# Mutating an antibody Fv against a DUF4326 protein

The target is a DUF4326 domain-containing protein from Actinomycetes: MPQRIQRKRTKGWRMPEGAIYVGRPTIFGNPFVIGAIADRRYFGIVQQIEVAGPAHAVELYRDWLTNPHSSFITGFARMHPTLIIDKLRGRDLACWCPLSSPCHADVLLEVANS

The starting Fv: VH: QVQLVQSGAEVKKPGSSVKVSCKASGYTFTDYYMHWVRQAPGQGLEWIGYIDLYDGDTEYNQKFKDKATITADESTNTAYMELSSLRSEDTAVYYCARAFYVLDYWGQGTLVTVSS VL: DIQMTQSPSTLSASVGDRVTITCSASSSVLDLHWYQQKPGKAPKLLIYTDSSLASGVPARFSGSGSGTEFTLTISSLQPDDFATYYCHQGYDEPQTFGQGTKVEVK

Co-folded model of the target and the binder:
Amino acid sequence: MPQRIQRKRTKGWRMPEGAIYVGRPTIFGNPFVIGAIADRRYFGIVQQIEVAGPAHAVELYRDWLTNPHSSFITGFARMHPTLIIDKLRGRDLACWCPLSSPCHADVLLEVANS
Amino acid sequence: QVQLVQSGAEVKKPGSSVKVSCKASGYTFTDYYMHWVRQAPGQGLEWIGYIDLYDGDTEYNQKFKDKATITADESTNTAYMELSSLRSEDTAVYYCARAFYVLDYWGQGTLVTVSS
Amino acid sequence: DIQMTQSPSTLSASVGDRVTITCSASSSVLDLHWYQQKPGKAPKLLIYTDSSLASGVPARFSGSGSGTEFTLTISSLQPDDFATYYCHQGYDEPQTFGQGTKVEVK
């Protein structure tokens, strides 16, 4: 079963063989940064939404990535689900987030292994 | 319109330093990374490093870790790269380029010439 | 470090020709990007993430490949396409570019 892994800064820590780092600055990074402003186009108006915390950042990522009608403006092309499957299926996914915290890697695991 | 405008050409003596600027406009500066890439005359492209403009975190190609220092000033939407202890082999065009994961917009380049 | 090797290094072609440039990585890369550079100008993004066309790039450009072998194709070369082309991997640090392929007038 593919799992989420916490990447660590401790001396001696190494990425497990076959795992993929999915944080920034990779293509899989979450563009919704905690404490920053997310822009949303709604009926010709740009709304500004503050990213309040880890769960909120993940919720916005899920909408942006999986909703073909998502109105969020990130400046990046949305990844098609087939790209996520092709590159990530069956792979453990690493990010800096503690395993007890919501992480966009959970969304990627769901899409890649669905 | 995304625009990256770099400082002008520099002629320097060996052993000196130079600071190249890259002023960004047309987008939210702190949403992206700023990368620096060099190209020696007649040569290919060589990645120097980046700064995450949100938190100031930097990463360097090990080759340039003691040569280049990348900084930014959010209040002026300007990234900087300082090159120290210049040598003739540091003669190159230096580019800034914006990225989230791919270098989608590039500055016009800054020629740095080091000659004795 | 992942070394990126382009083939050919130089290619002579005529307007209308189909042009194929390859990029080989010394180990598997997750995604690959292509840039065009004209003399005296900055590089310009053509293709990102293996095969996606950047905004404003003509449809005669296409990218394909995965793993260690990637291809940039120009289906019918135009006068504006005489330039040097670079492949780029940005996943593994240090980020690396191919040595370039110069496409010049036959």

The site is mostly loops, centred on the target's Arg24 to Pro31 stretch and Phe76. Heavy-chain aromatics cover this patch, the light chain reaches Ile20 and Ala77, and salt bridges join H:Asp52 to Arg24 and L:Asp50 to Lys87.

H: and L: mark the heavy and light chains, each numbered sequentially, and unprefixed residue numbers belong to the target. Every structure and binding outcome here is computed, not measured. Each mutant is built on the baseline, the best design so far, and compared with it.

## Mutant 1

With H:Phe100 to Leu and H:Tyr101 to Ile, predicted binding is much weaker. The original CDR-H3 rings both touch Phe76, with H:Phe100 also against Pro31 and H:Tyr101 against Ile27. The mutant has no reliable pose, perhaps because smaller side chains cover too little in this setting.

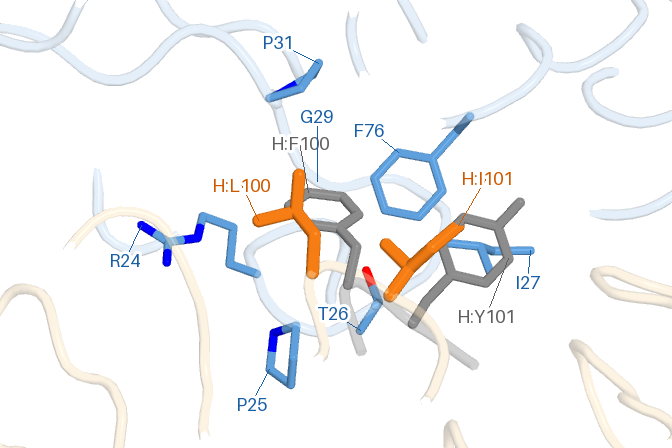
H:Phe100 to Leu and H:Tyr101 to Ile near Ile27, Pro31 and Phe76, with old side chains gray, new ones orange and target residues blue. The close-ups each come from a single predicted structure, whose polar contacts are dashed; the text follows the consensus of the predictions, so the two can differ.

## Mutant 2

H:Asp31 to Ala plus H:Val102 to Ala scores below the baseline. H:Asp31 only grazes Arg24 and H:Val102 has no consistent target contact, so the contacts don't explain why the pose becomes uncertain.

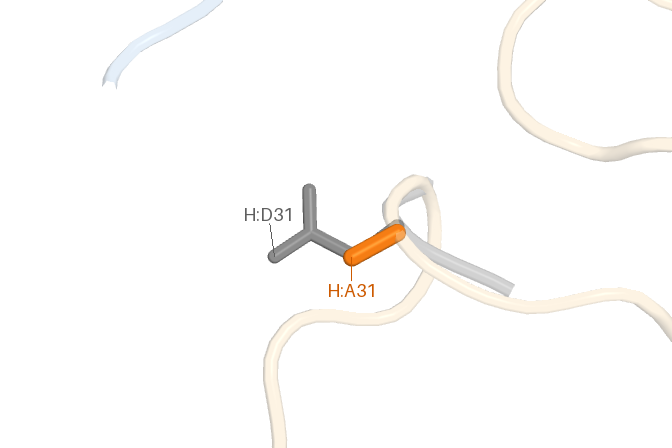
H:Asp31 to Ala, overlaid on the baseline pose, with no target residue close enough to draw.

## Mutant 3

Combining H:Tyr33 to Phe, H:Tyr50 to Gly, H:Tyr101 to Val and L:Asp50 to Gly is predicted to destabilize the complex severely. The glycines remove a ring lying on Pro25 and the charge paired with Lys87. No dependable pose emerges, and blame can't be apportioned.

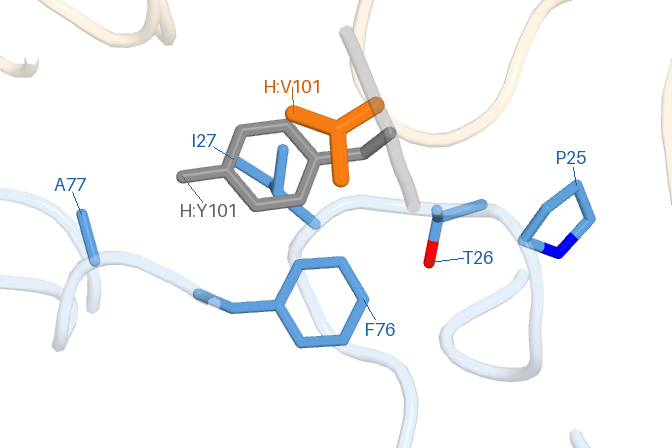
H:Tyr101 to Val near Ile27 and Phe76.

## Mutant 4

H:Tyr101 to Ile with L:Tyr91 to His is expected to hurt badly. In CDR-L3, L:Tyr91 rests on Ile20 and Thr26 and hydrogen-bonds to the Tyr21 backbone. Shrinking both tyrosines may cost too much contact here, and the pose is unresolved.

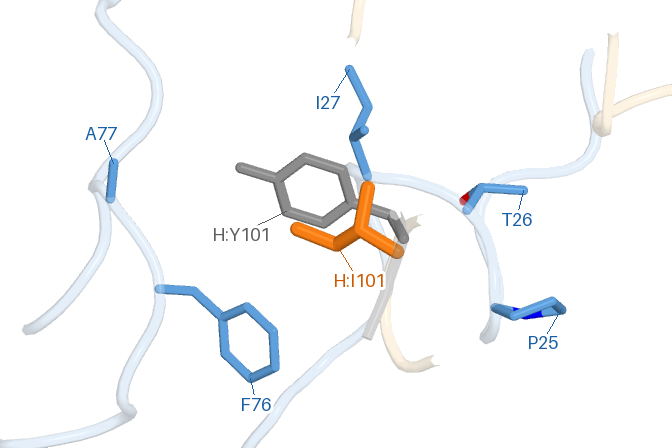
H:Tyr101 to Ile beside Thr26, Ile27 and Phe76.

## Mutant 5

H:Tyr33 to Glu and H:Phe100 to Trp together score far below the baseline. H:Tyr33 in CDR-H1 lies across Arg24 and Pro25, a surface glutamate would probably cover poorly, while tryptophan may crowd Pro31 and Phe76. There is no trustworthy pose to check either idea.

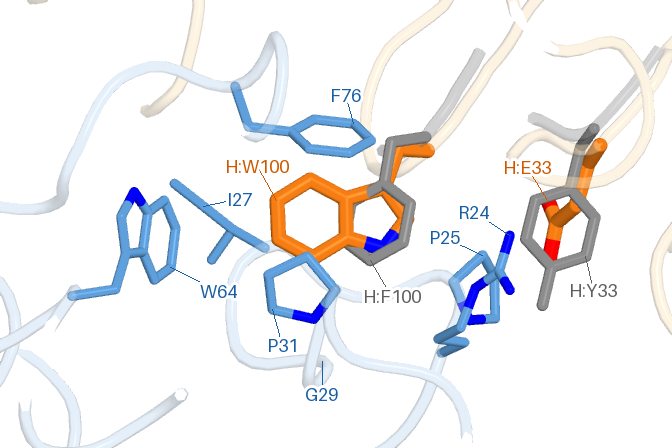
H:Phe100 to Trp and H:Tyr33 to Glu around Arg24, Pro25, Pro31 and Phe76.

## Mutant 6

After H:Tyr54 to Lys and H:Ala99 to Asn, predicted binding is much stronger, and this becomes the baseline. H:Tyr54 in CDR-H2 gives up its Val33 packing and its hydrogen bond to the Ile34 backbone. Lysine merely brushes Arg24 and Val33, and H:Asn99 just reaches Pro25, where alanine made no lasting contact.

The gain seems indirect. The H:Asp31 backbone and H:Tyr33 now hydrogen-bond to Arg24, and H:Phe100 reaches Val33, although H:Tyr32 leaves Phe76 and L:Thr49 leaves Leu83. The heavy chain may be seating better, but neither mutation can take sole credit.

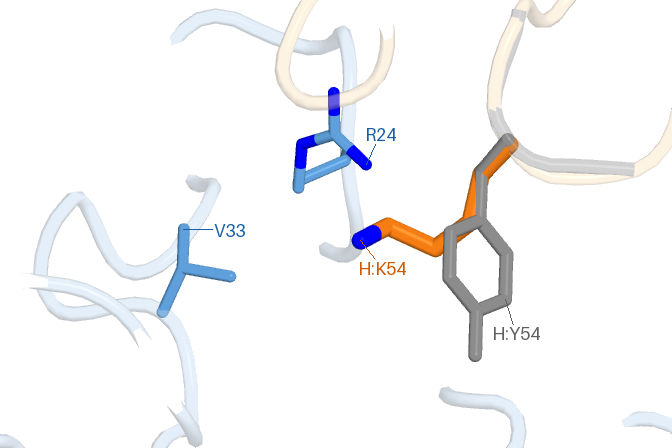
H:Tyr54 to Lys near Arg24 and Val33, with the old binder overlaid on the new pose.

## Mutant 7

H:Tyr33 to Glu paired with H:Tyr101 to Gly is predicted to destabilize the complex greatly. In the baseline, these tyrosines hydrogen-bond to the Arg24 and Gly29 backbones and cover Pro25, Ile27 and Phe76. Losing both rings plausibly explains the lack of a credible pose.

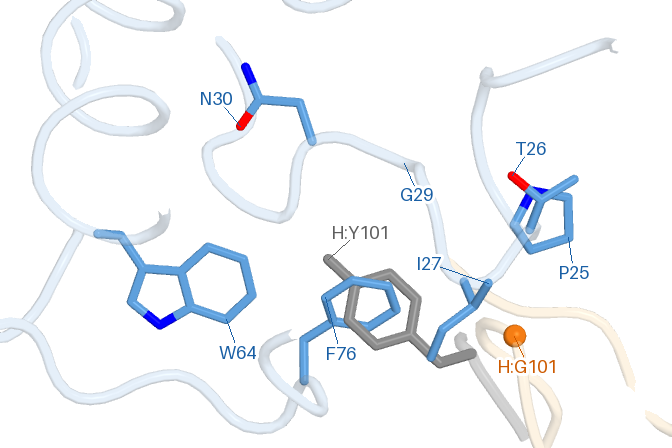
H:Tyr101 to Gly near Ile27, Gly29 and Phe76.

## Mutant 8

Predicted binding is much weaker with H:Asp31 to Arg and H:Phe100 to Tyr. Arginine adds hydrogen bonds to the Pro31 and Thr74 backbones, and tyrosine bonds to the Asn30 backbone but loses Val33. Meanwhile, H:Tyr33 and H:Tyr101 lose their bonds to Arg24 and Gly29. The new polar contacts apparently come at the expense of the existing fit.

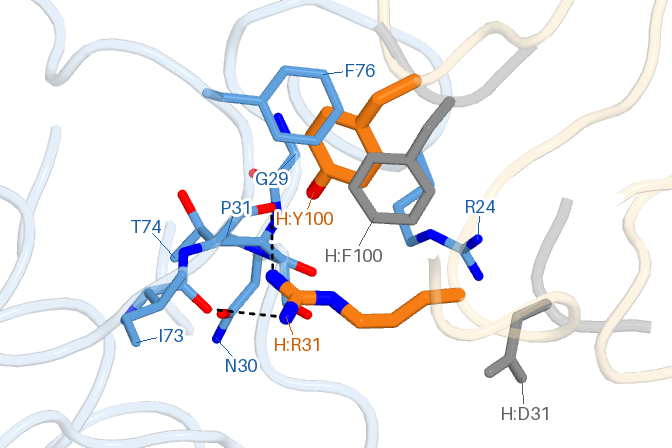
H:Phe100 to Tyr and H:Asp31 to Arg near Arg24, Asn30, Pro31 and Thr74.

## Mutant 9

H:Tyr101 to Pro, L:Val29 to Ala, L:Ser52 to Asn and L:Tyr91 to His score about level with the baseline, which stays. Proline keeps Ile27 and Phe76 but loses Gly29, and histidine keeps the Tyr21 bond but loses Ile20. The other two positions hardly engage the target. A new H:Glu59 salt bridge to Arg9 may offset losses that include H:Tyr33's bond to Arg24. Neither replaced tyrosine appears indispensable.

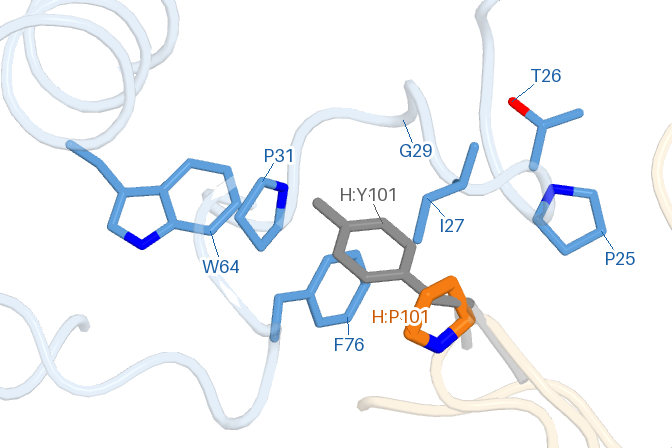
H:Tyr101 to Pro near Ile27, Gly29 and Phe76.

## Mutant 10

The set H:Asp55 to Gln, H:Asn99 to Thr, L:Tyr48 to Phe and L:Tyr91 to Thr is expected to hurt considerably. Phenylalanine cannot make framework residue L:Tyr48's hydrogen bond to the Ala77 backbone, and threonine is probably too short to span Ile20, Thr26 and Phe28. The pose is too uncertain to separate these effects.

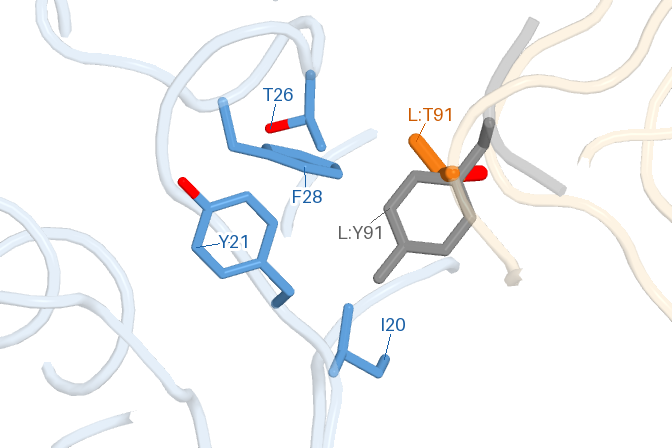
L:Tyr91 to Thr beside Ile20, Tyr21, Thr26 and Phe28.

## Mutant 11

H:Phe100 to Gln with L:Tyr48 to Ile falls far below the baseline in predicted binding. Both original rings contact Phe76. Glutamine puts a polar amide on a largely hydrophobic patch and isoleucine cannot bond to Ala77, either of which might leave the pose as unsettled as it is.

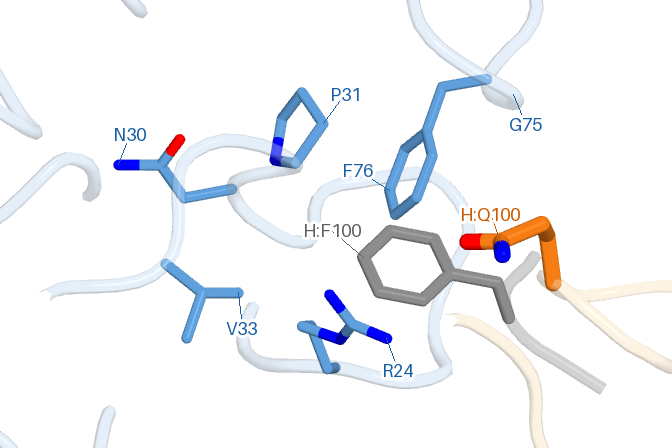
H:Phe100 to Gln near Pro31, Val33 and Phe76.

## Mutant 12

Together, H:Tyr33 to Lys, H:Phe100 to Met, H:Tyr101 to Arg and L:Asp50 to Trp are predicted to destabilize the complex sharply. They bring positive charge toward Arg24 and hydrophobic Ile27 while removing Lys87's partner. That looks like a poor match, and no convincing pose is found.

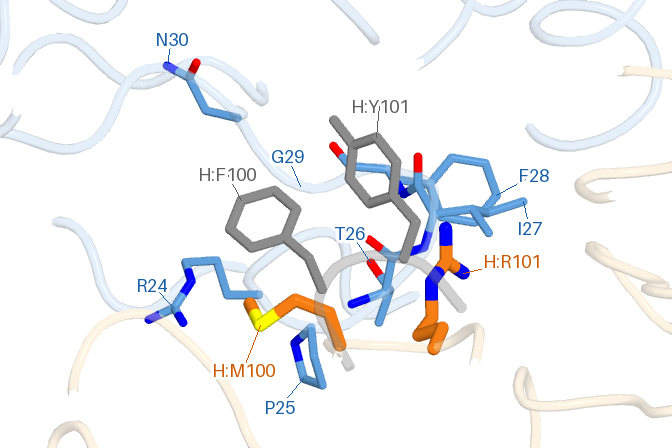
H:Tyr101 to Arg and H:Phe100 to Met, overlaid on the baseline pose near Arg24 and Ile27.

## Mutant 13

L:Asp31 to Arg and L:Tyr91 to Trp make predicted binding much weaker. L:Asp31 in CDR-L1 sits against Ile27, and arginine there could clash or repel nearby Lys87. Tryptophan may not fit beside Tyr21. Without a reliable pose, both remain guesses.

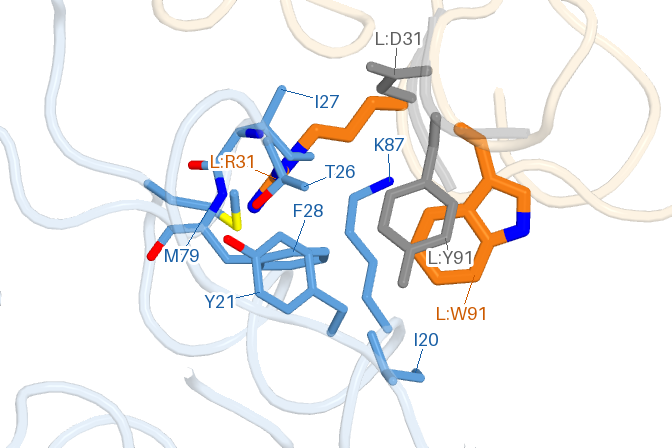
L:Tyr91 to Trp and L:Asp31 to Arg, overlaid on the baseline pose near Tyr21, Ile27 and Lys87.

## Mutant 14

H:Asp55 to Lys plus H:Phe100 to Tyr scores far below the baseline. Lysine loses aspartate's faint contact with Arg9, and tyrosine keeps Arg24 and Phe76 but leaves Asn30, Pro31 and Val33. The pose moves, breaking the H:Asp31 and H:Tyr33 bonds to Arg24. As in mutant 8, the added hydroxyl may be unwelcome.

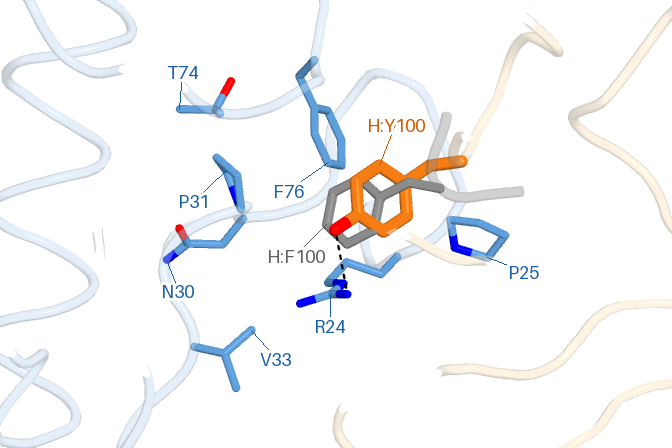
H:Phe100 to Tyr near Arg24, Pro31, Val33 and Phe76.

## Mutant 15

With H:Thr30 to Ile, H:Asp31 to Ala, H:Phe100 to Leu and H:Tyr101 to Ile, predicted binding is stronger, giving a new baseline. H:Ile30 still only skims Arg24, while H:Ala31 keeps the backbone bond to it and adds Val33. Leucine retains Arg24, Pro31 and Phe76, and isoleucine trades Gly29 for Thr26 while holding Ile27 and Phe76.

H:Val102 and H:Asp104 now reach Phe76, and H:Thr28 meets Ala36, suggesting that smaller side chains let the loops settle closer. The same CDR-H3 pair scores poorly in mutant 1, so its effect appears to depend on the surrounding mutations.

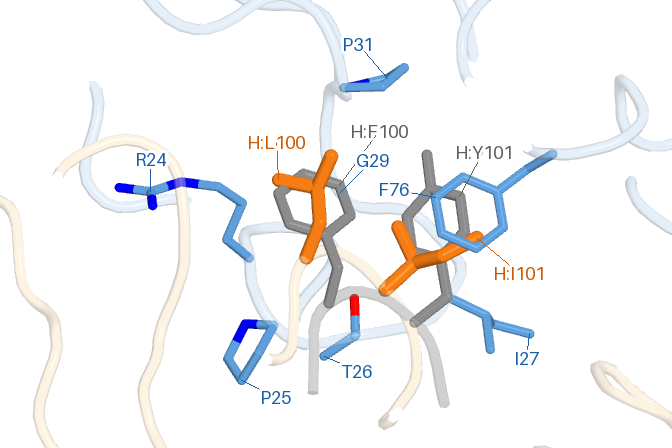
H:Tyr101 to Ile and H:Phe100 to Leu near Thr26, Ile27, Pro31 and Phe76.

## Mutant 16

H:Asn99 to Ala with H:Ile101 to Pro is expected to hurt greatly. Proline keeps isoleucine's partners, but alanine loses Pro25. The Fv shifts toward Ala77 and Met79, giving up the CDR-H1 contacts with Ala36 and Val33 and H:Tyr33's bond to Arg24. Since mutant 9 tolerates proline, losing asparagine is the likelier cause, though this is not isolated.

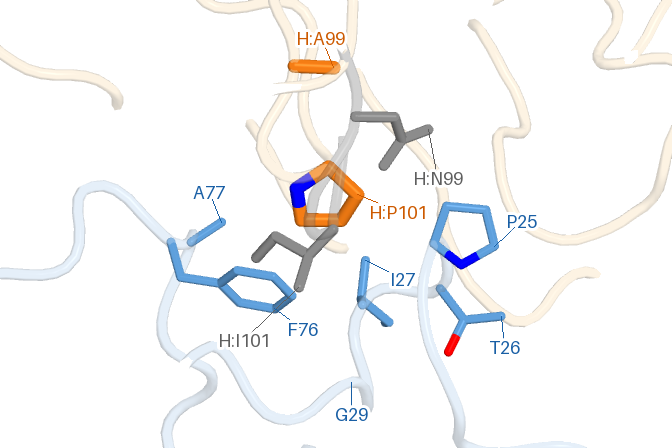
H:Ile101 to Pro and H:Asn99 to Ala near Pro25, Ile27 and Phe76.

## Mutant 17

H:Thr28 to Phe and H:Asp52 to Trp score below the baseline. Phenylalanine adds Gly35 to the Ala36 contact, but tryptophan finds no steady partner. The Arg24 salt bridge and H:Ala31's backbone bond both disappear, probably outweighing the extra packing at the rim.

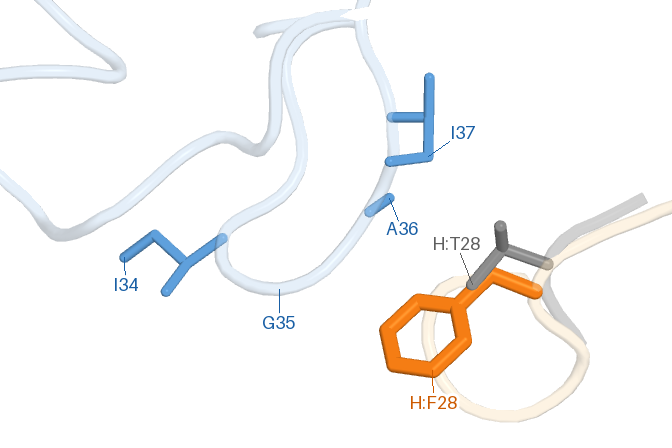
H:Thr28 to Phe beside Gly35 and Ala36.

## Mutant 18

Predicted binding drops steeply with H:Tyr33 to Trp, H:Asn99 to Tyr, L:Asp31 to Leu and L:Tyr91 to Thr. Larger rings may crowd Pro25, which both original heavy-chain residues touch, while threonine likely falls short of the Tyr21 backbone. No pose is firm enough to tell.

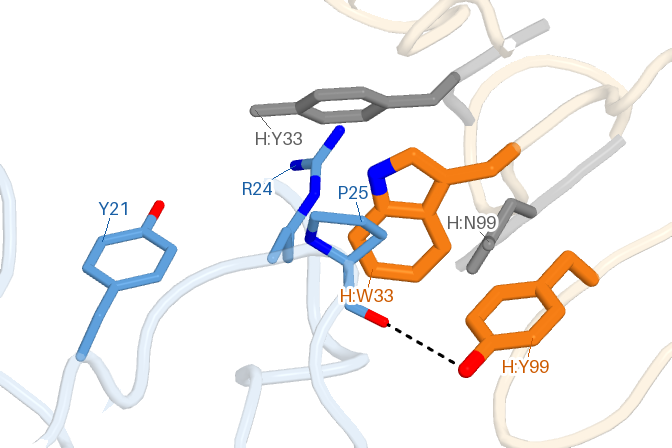
H:Tyr33 to Trp and H:Asn99 to Tyr near Arg24 and Pro25.

## What this target wants

The best design is mutant 15, which carries mutant 6's mutations plus its own. It has a confidently modelled interface and scores far above the start: VH: QVQLVQSGAEVKKPGSSVKVSCKASGYTFIAYYMHWVRQAPGQGLEWIGYIDLKDGDTEYNQKFKDKATITADESTNTAYMELSSLRSEDTAVYYCARNLIVLDYWGQGTLVTVSS VL: DIQMTQSPSTLSASVGDRVTITCSASSSVLDLHWYQQKPGKAPKLLIYTDSSLASGVPARFSGSGSGTEFTLTISSLQPDDFATYYCHQGYDEPQTFGQGTKVEVK

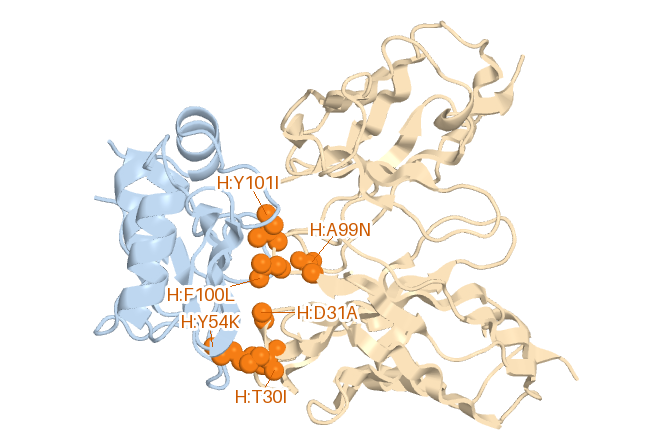
The final complex, with the target pale blue, the binder pale orange and side chains that differ from the start as orange spheres.

The predictions favor a heavy chain fitted closely around Arg24 and Pro25, with H:Tyr33 and H:Tyr50 for packing, H:Asn99 against Pro25, acidic H:Asp52 for the salt bridge and the H:Ala31 backbone for a hydrogen bond. Ile27, Pro31 and Phe76 suit hydrophobic residues at H:100 and H:101. Leucine and isoleucine do best, but only as tested alongside H:Ile30, H:Ala31, H:Lys54 and H:Asn99.

At the edges, the favored design pairs H:Asp57 with Arg9 and L:Asp50 with Lys87, and uses L:Tyr48 and L:Tyr91 to bond to the Ala77 and Tyr21 backbones. Histidine is tolerated at L:91 in one combination.

The predictions argue against replacing H:Tyr33, removing the salt-bridging aspartates, putting polar or larger residues at H:100, and putting glycine or a charge at H:101. All mutations come in groups, so these are trends rather than single-residue rules.